User: The target is the Crinkler effector protein N-terminal domain-containing protein from Glomeromycetes.

Target sequence: MLGCIILGEENAFPVDFDTNKTIGHLKGAIKEQAGLVEPAHKLILWRVNIPENEKYEIHEGINIKEMFRGEKLVSDLKTIGQVFKIPPPSEHIHIIVELPATTVLMNRNINILSTI

Starting minibinder: NNLSAASLKSIKRKEKIIMLKELKKENTAYIKKLTKFIKELTKQLASKGGKSKAEQEKIKQKKSRNIKRLVKSQKDLAVVKAA

Backbone model:
Amino acid sequence: MLGCIILGEENAFPVDFDTNKTIGHLKGAIKEQAGLVEPAHKLILWRVNIPENEKYEIHEGINIKEMFRGEKLVSDLKTIGQVFKIPPPSEHIHIIVELPATTVLMNRNINILSTI
Amino acid sequence: NNLSAASLKSIKRKEKIIMLKELKKENTAYIKKLTKFIKELTKQLASKGGKSKAEQEKIKQKKSRNIKRLVKSQKDLAVVKAA
């Protein structure tokens, strides 16, 4: 299982996976499990390895690459086994999910307008 | 280009108006999608389709998550309209 969290939400959730399935299939499973209305192929996934007890450090506006050594998954055609070559540790967050650019842009732009 | 300070301020204001219009449109569309999905999940919970307790709990959790997303999006739309 992969531990997933949607950026800006409090609760992590597990997603079952087959190492022979693609990142595109993983996005579909994430959409179904989290009940997202956004198209699955537009989800942005970051590979991370964060202990679940540190999930409170994950919030909107954070630099995932710098703070968590995150790797953005840019190819939907790579297999899950190619991305997670070592069995992922239990009780960790392995995937941070960014919502599609339009939804993320709306949230960030609204925050900027609120401070103005 | 030798635009005056007043002309630059006018351009930046027009760009802000365009951005706010697009944010209203996108947020309204997202609210509509969330409302429709919440209705669908509610119908699934009311269905006599023989769902297990575990399946019903998953649907309830999806509904709860999407209600939170809807409330946040409604608040965001109100901020955009006030700007």
């Amino acid at each position: 299982m992969l531990g997933c969290i949607i950026l800006g939400e409090e609760n992590a959730f597990p997603v079952d996976f087959d190492t022979n399935k693609t990142i595109g299939h993983l996005k579909g499973a994430i959409k179904e499990q989290a009940g997202l209305v956004e198209p699955a192929h537009k989800l942005i996934l970051w590979r991370v390895n964060i202990p679940e007890n540190e999930k409170y450090e994950i919030h909107e506006g954070i630099n995932i690459k710098e703070m968590f050594r995150g790797e953005k998954l840019v190819s939907d055609l790579k297999t899950i086994g190619q991305v997670f070559k070592i069995p992922p540790p239990s009780e960790h967050i392995h995937i941070i999910v960014e919502l599609p650019a339009t939804t993320v842009l709306m949230n960030r732009n609204i925050n900027i307008l609120s401070t103005i | 280009n030798n635009l005056s300070a007043a002309s630059l301020k006018s351009i930046k204001r027009k760009e802000k108006i365009i951005m706010l219009k697009e944010l209203k449109k996108e947020n309204t569309a997202y609210i509509k999608k969330l409302t429709k999905f919440i209705k669908e999940l509610t119908k699934q919970l009311a269905s006599k389709g023989g769902k297990s307790k575990a399946e019903q709990e998953k649907i309830k959790q999806k509904k709860s998550r999407n209600i939170k997303r809807l409330v946040k999006s409604q608040k965001d739309l109100a901020v955009v309209k006030a700007a």

All structures here are modelled, so every effect on binding is a prediction rather than a measurement.

In the first round, what does E26D/R65N/R69M do to the binder?

Advisor: E26D/R65N/R69M sends computed binding far down, leaving the start as the incumbent. Originally, binder E26 rests against target M106, binder R65 and R69 hydrogen-bond to the target backbone across Q33, A34 and G35, and R69 forms a salt bridge with target E9. The variant cannot be placed reliably. Losing both arginines is a plausible cause, though no substitution is isolated.

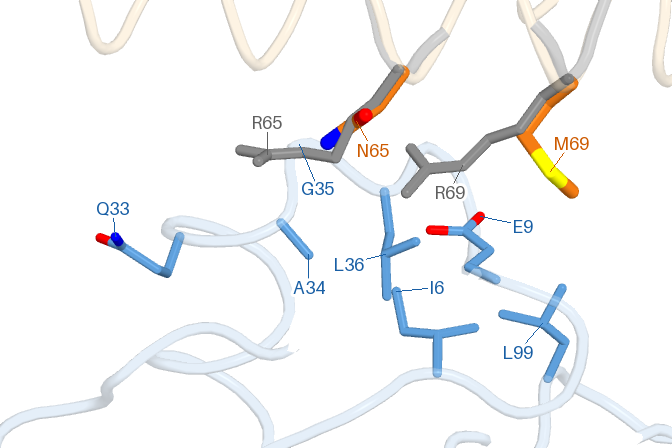
R69M and R65N laid onto the starting pose near target E9, Q33, A34 and G35, with old side chains gray, new ones orange and target residues blue. Dashes in these pictures mark polar contacts in a single prediction; the discussion ignores those that don't recur across predictions.

User: What about N66I?

Advisor: N66I ranks far lower than the incumbent. Binder N66 hydrogen-bonds to the backbone of target G35, and with isoleucine no dependable binding mode emerges. A hydrocarbon side chain cannot make that bond, which suggests that this polar contact helps locate the binder.

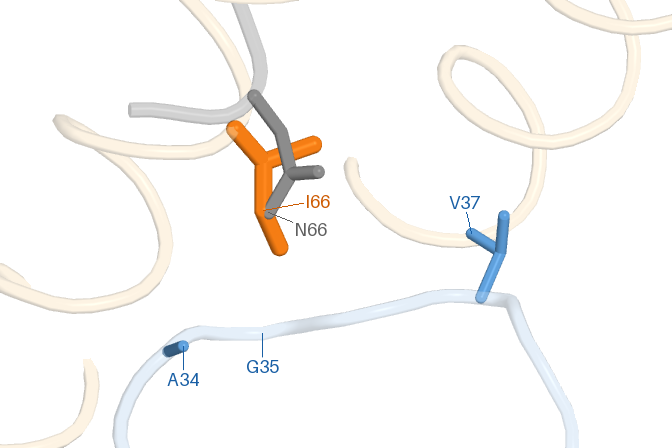
N66I beside target A34, G35 and V37.

User: How does E26Q/K62A/D76N fare?

Advisor: Computed binding is about level with E26Q/K62A/D76N, so the incumbent stays. Binder Q26 still meets target M106, while binder N76 keeps target I110 and adds a hydrogen bond to target N107. Alanine removes binder K62's salt bridge with target E32, but binder K58 picks one up, perhaps compensating.

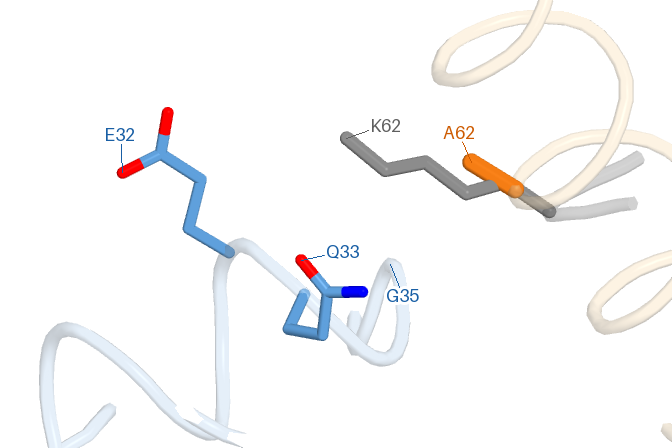
K62A near target E32, Q33 and G35.

User: And L20F?

Advisor: L20F ranks about the same and is not carried forward. Both leucine and phenylalanine lie against target L113, so the larger ring seems to fit this hydrophobic contact without adding anything.

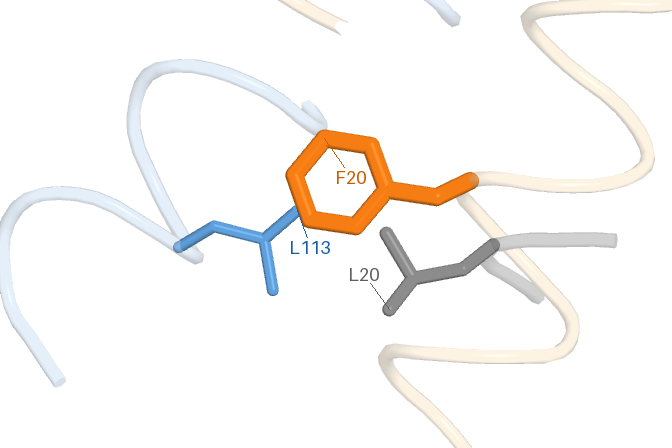
L20F next to target L113.

User: What happens with R69E?

Advisor: Computed binding goes down with R69E, and it is set aside. Binder R69 pairs with target E9 and hydrogen-bonds to the backbone of target A34 and G35. Glutamate gives up those bonds and puts a negative charge near E9. Both the loss and the repulsion probably contribute.

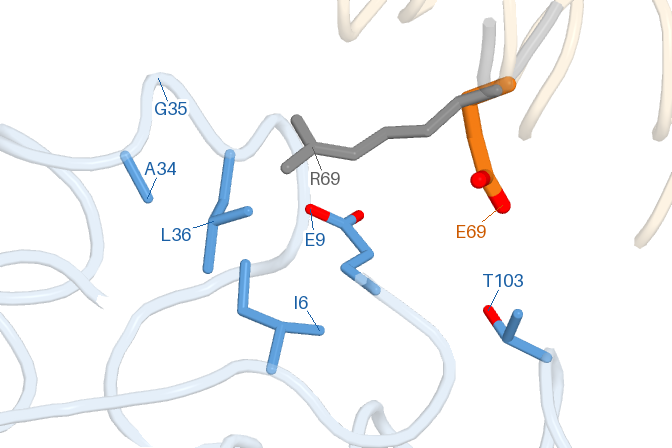
R69E among target E9, A34, G35 and L36.

User: Where does L20R/L23F/L34S land?

Advisor: L20R/L23F/L34S ranks lower, so the start remains the incumbent. Binder R20 only grazes target L113, binder S34 hardly reaches target V37, and binder F23 keeps target M106 but loses N109. The pose also moves. Trading two leucines for polar residues likely thins the hydrophobic contact, although the three effects cannot be separated.

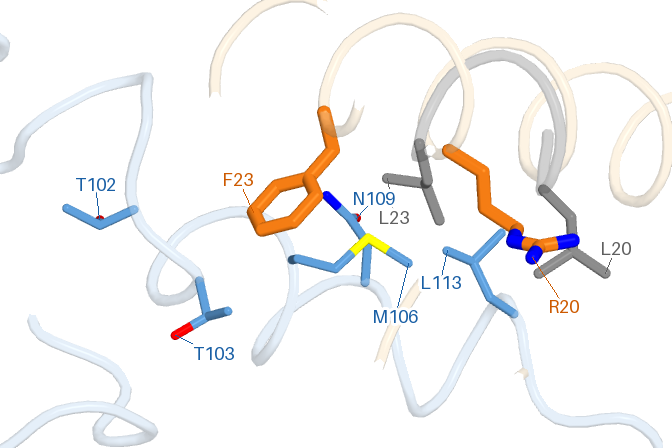
L23F and L20R with target M106, N109 and L113.

User: What does N2S/E26F/K32D do?

Advisor: With N2S/E26F/K32D, computed binding goes up, and this becomes the incumbent. Binder position 26 moves from target M106 to P100 and A101, nonpolar partners suited to a phenyl ring. Binder L23 trades target M106 and N109 for V104 and R108, and binder M19 also meets R108. Binder positions 2 and 32 make no lasting target contact before or after, so E26F is the likeliest contributor, but it is not tested alone.

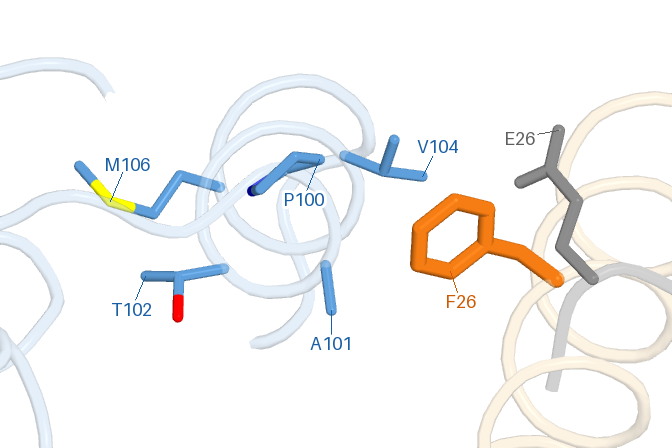
E26F near target P100, A101 and M106.

User: How about K33Y on that design?

Advisor: K33Y ranks far lower and is discarded. Binder K33 only brushes target V37 in the incumbent, yet the tyrosine variant has no trustworthy placement. The ring might crowd the target loop, but so light a contact does not explain the size of the drop.

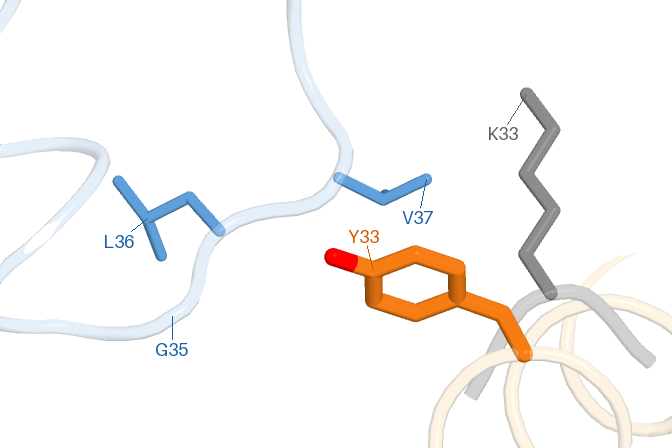
K33Y beside target G35, L36 and V37.

User: What comes of F26Y/K58Y/K62E/R69W?

Advisor: F26Y/K58Y/K62E/R69W takes computed binding steeply down, and the incumbent holds. Beforehand, binder F26 contacts target P100 and A101, binder K58 and K62 form salt bridges with target E32, and binder R69 pairs with target E9. Afterwards the binding mode is unresolved. Removing three positive charges facing acidic residues, while adding a negative one, plausibly spoils the electrostatic match.

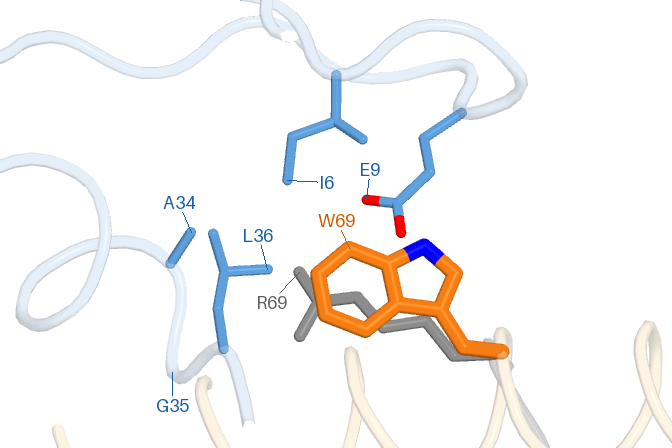
R69W laid onto the incumbent's pose near target E9, A34 and G35.

User: And E22G/Y30Q/A82S?

Advisor: E22G/Y30Q/A82S leaves the ranking essentially unchanged and is not kept. Glycine removes binder E22's salt bridge with target R108. Binder Q30 retains the hydrogen bond to target E38 but lacks the ring's packing against target V37, E38 and A101, while binder position 82 stays off the interface. Binder R69 also loses its salt bridge with target E9. New contacts from binder R65 to target I6, E9 and the A34 backbone may offset these losses.

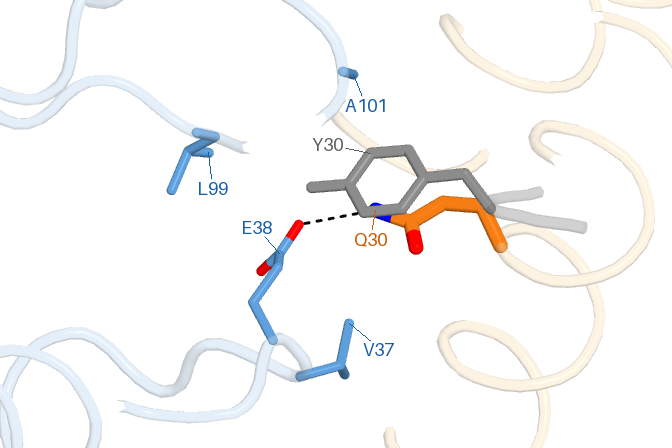
Y30Q with target V37, E38 and A101.

User: What is the result for N66K?

Advisor: Computed binding goes far down with N66K, so asparagine stays. The incumbent's hydrogen bond from binder N66 to the target G35 backbone gives way to a complex that cannot be modelled with confidence. Lysine can donate hydrogen bonds, yet it shares isoleucine's fate, suggesting that the site needs asparagine's short, neutral amide.

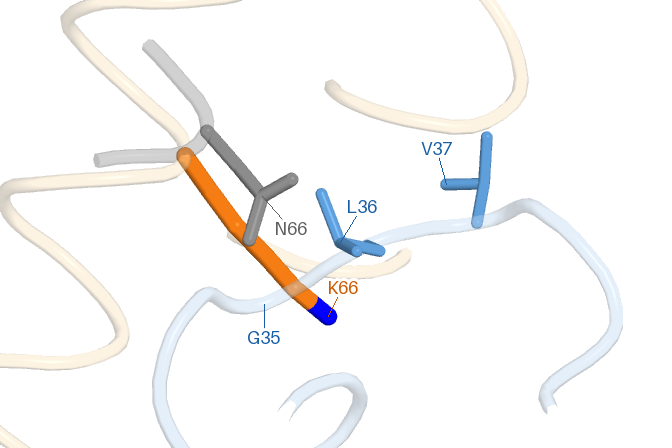
N66K beside target G35, L36 and V37.

User: How does L34Y compare?

Advisor: L34Y ranks higher and becomes the incumbent. Like leucine, tyrosine sits against target V37, but the pose adjusts. Binder L23 returns from target V104 and L105 to M106 and N109, and binder M19 moves from target R108 to N109. The gain belongs to this one substitution, perhaps because the larger side chain covers V37 better or reseats the binder along the target helix.

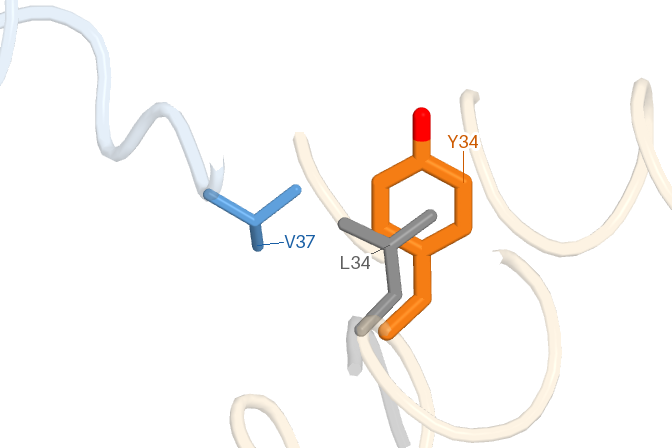
L34Y next to target V37.

User: What about E22D/L23Q/N27D/K62V?

Advisor: E22D/L23Q/N27D/K62V ranks far lower and is dropped. Binder L23 nestles among target M106, N109 and I110, whereas glutamine meets target R108 in a displaced pose. The new aspartates lose light contacts with target M106 and I110, and binder V62 cannot form the salt bridge with target E32. Binder L20 and F26 also lose their contacts with the target helix. Added polarity facing a hydrophobic surface is one likely cause.

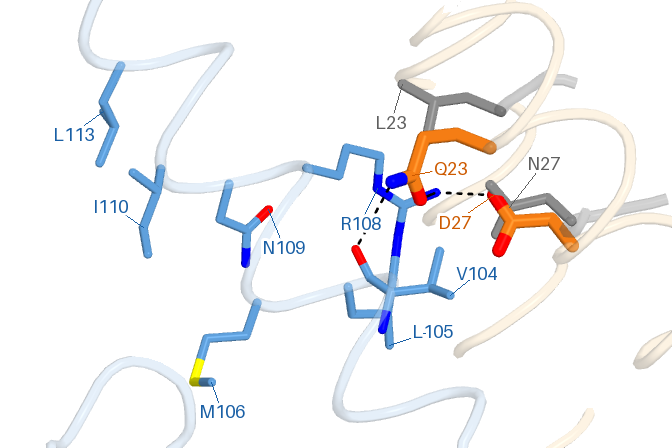
L23Q and N27D near target M106, R108, N109 and I110.

User: How does R13K/Y30Q/F37L/V79I do?

Advisor: Computed binding goes down with R13K/Y30Q/F37L/V79I, leaving the incumbent in place. Binder Q30 again keeps the hydrogen bond to target E38 without the ring's packing, and binder L37 only skims target G35 and V37, where phenylalanine sits snugly. Binder I79 meets target L113 more loosely than valine, and binder position 13 makes no stable contact. Y30Q also appears in a level round, so the cost may lie in the other substitutions or in removing two rings together.

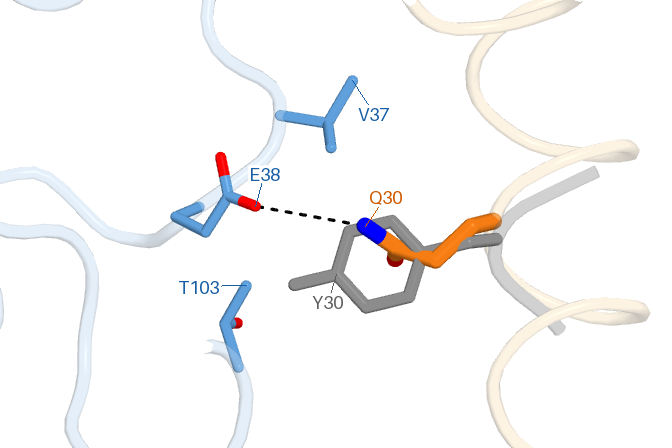
Y30Q with target V37, E38 and T103.

User: And L20A/R65E/R69K?

Advisor: L20A/R65E/R69K drives computed binding far down and is not adopted. In the incumbent, binder L20 contacts target L113, binder R65 lies against target A34, and binder R69 bonds to target E9 and the A34 and G35 backbone. The variant finds no convincing pose. Lysine keeps the charge but may not reproduce arginine's spread of hydrogen bonds, and the other substitutions could matter as much.

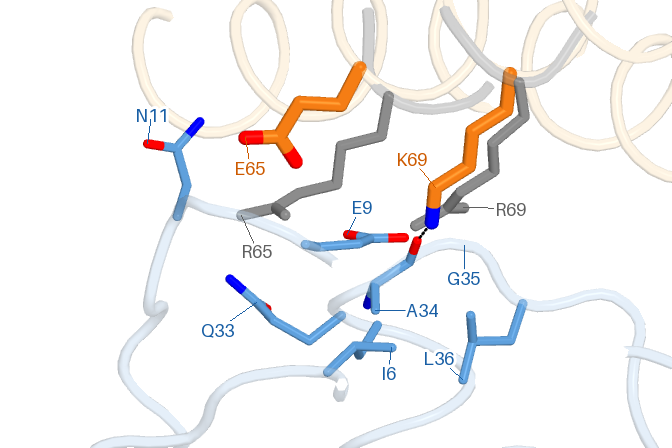
R69K and R65E near target E9, A34 and G35.

User: Where does M19R/L23I/K62P/V80L rank?

Advisor: M19R/L23I/K62P/V80L ranks far lower, so the incumbent stands. Binder R19 leaves target N109 for a glancing contact with R108, binder I23 retains only target N109, and binder L80 remains marginal. Binder P62 loses the salt bridge with target E32 and may distort the binder's third helix, since proline lacks a backbone NH. The pose changes, parting binder F26 from target T103 and M106, and binder D76 from target I110.

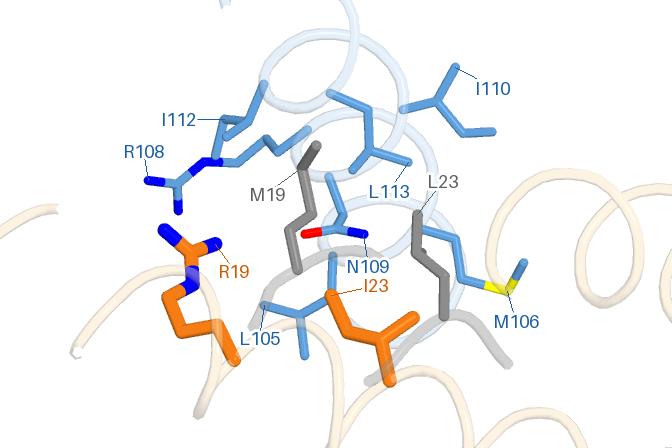
L23I and M19R with target M106, R108, N109 and I110.

User: What does N1S/M19L/Q44E/A83H do?

Advisor: Computed binding goes up with N1S/M19L/Q44E/A83H, making it the incumbent. Binder L19 contacts target N109 as methionine does, and binder H83 takes over alanine's contact with target L113. Binder positions 1 and 44 have no persistent target contact either way. Histidine may cover more of L113, but the contacts do not clearly explain the gain.

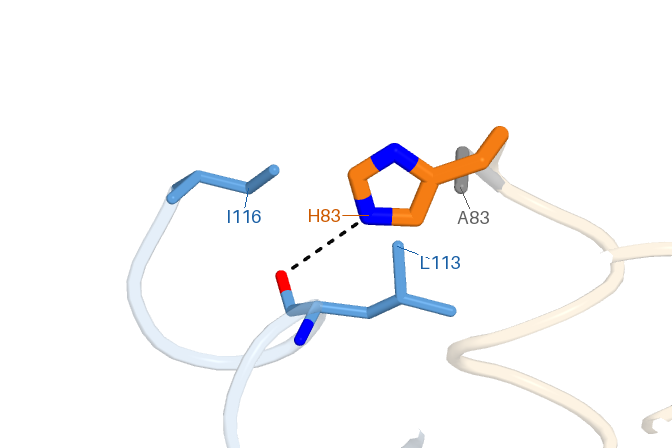
A83H beside target L113 and I116.

User: Which design is best overall?

Advisor: The best carries N1S/N2S/M19L/E26F/K32D/L34Y/Q44E/A83H. It ranks far higher than the start, and its interface is predicted with confidence.

Final sequence: SSLSAASLKSIKRKEKIILLKELKKFNTAYIDKYTKFIKELTKELASKGGKSKAEQEKIKQKKSRNIKRLVKSQKDLAVVKAH

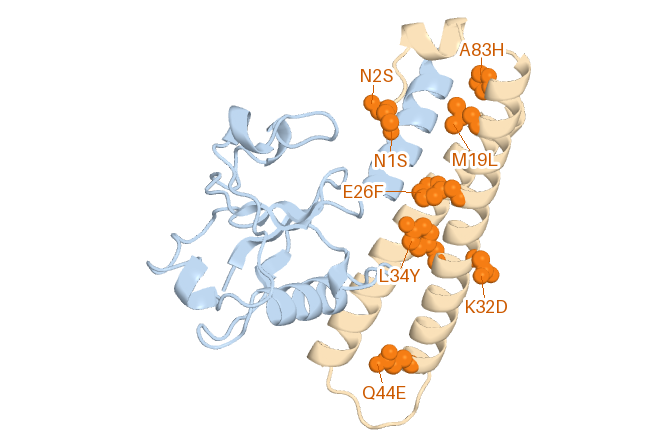
The whole final complex, with the target pale blue, the binder pale orange and side chains that differ from the start as orange spheres.

User: What does this target want from a binder?

Advisor: The predictions favor polar anchors around target G35. Single substitutions give the clearest support to binder N66, whose compact amide bonds to that backbone, and binder R69, which reaches both the backbone and target E9. Binder R65 lies against target F13 and A34, and a lysine at binder position 62 or 58 complements target E32.

They also favor aromatic rings around target V37, supplied by binder Y30, Y34 and F37, with only Y34's benefit isolated. Along the target helix from T103 to S114, they prefer largely hydrophobic partners: binder L19, L23, F26 and V79, with leucine or phenylalanine at position 20. Binder D76 and H83 complete that surface against target I110 and L113.

The predictions argue against replacing binder N66, placing an acid at position 69 or putting tyrosine at position 33. Less directly, combined substitutions warn against stripping positive charge from the binder's third helix, introducing proline there, replacing its L23 in the second helix or making its hydrophobic contacts polar.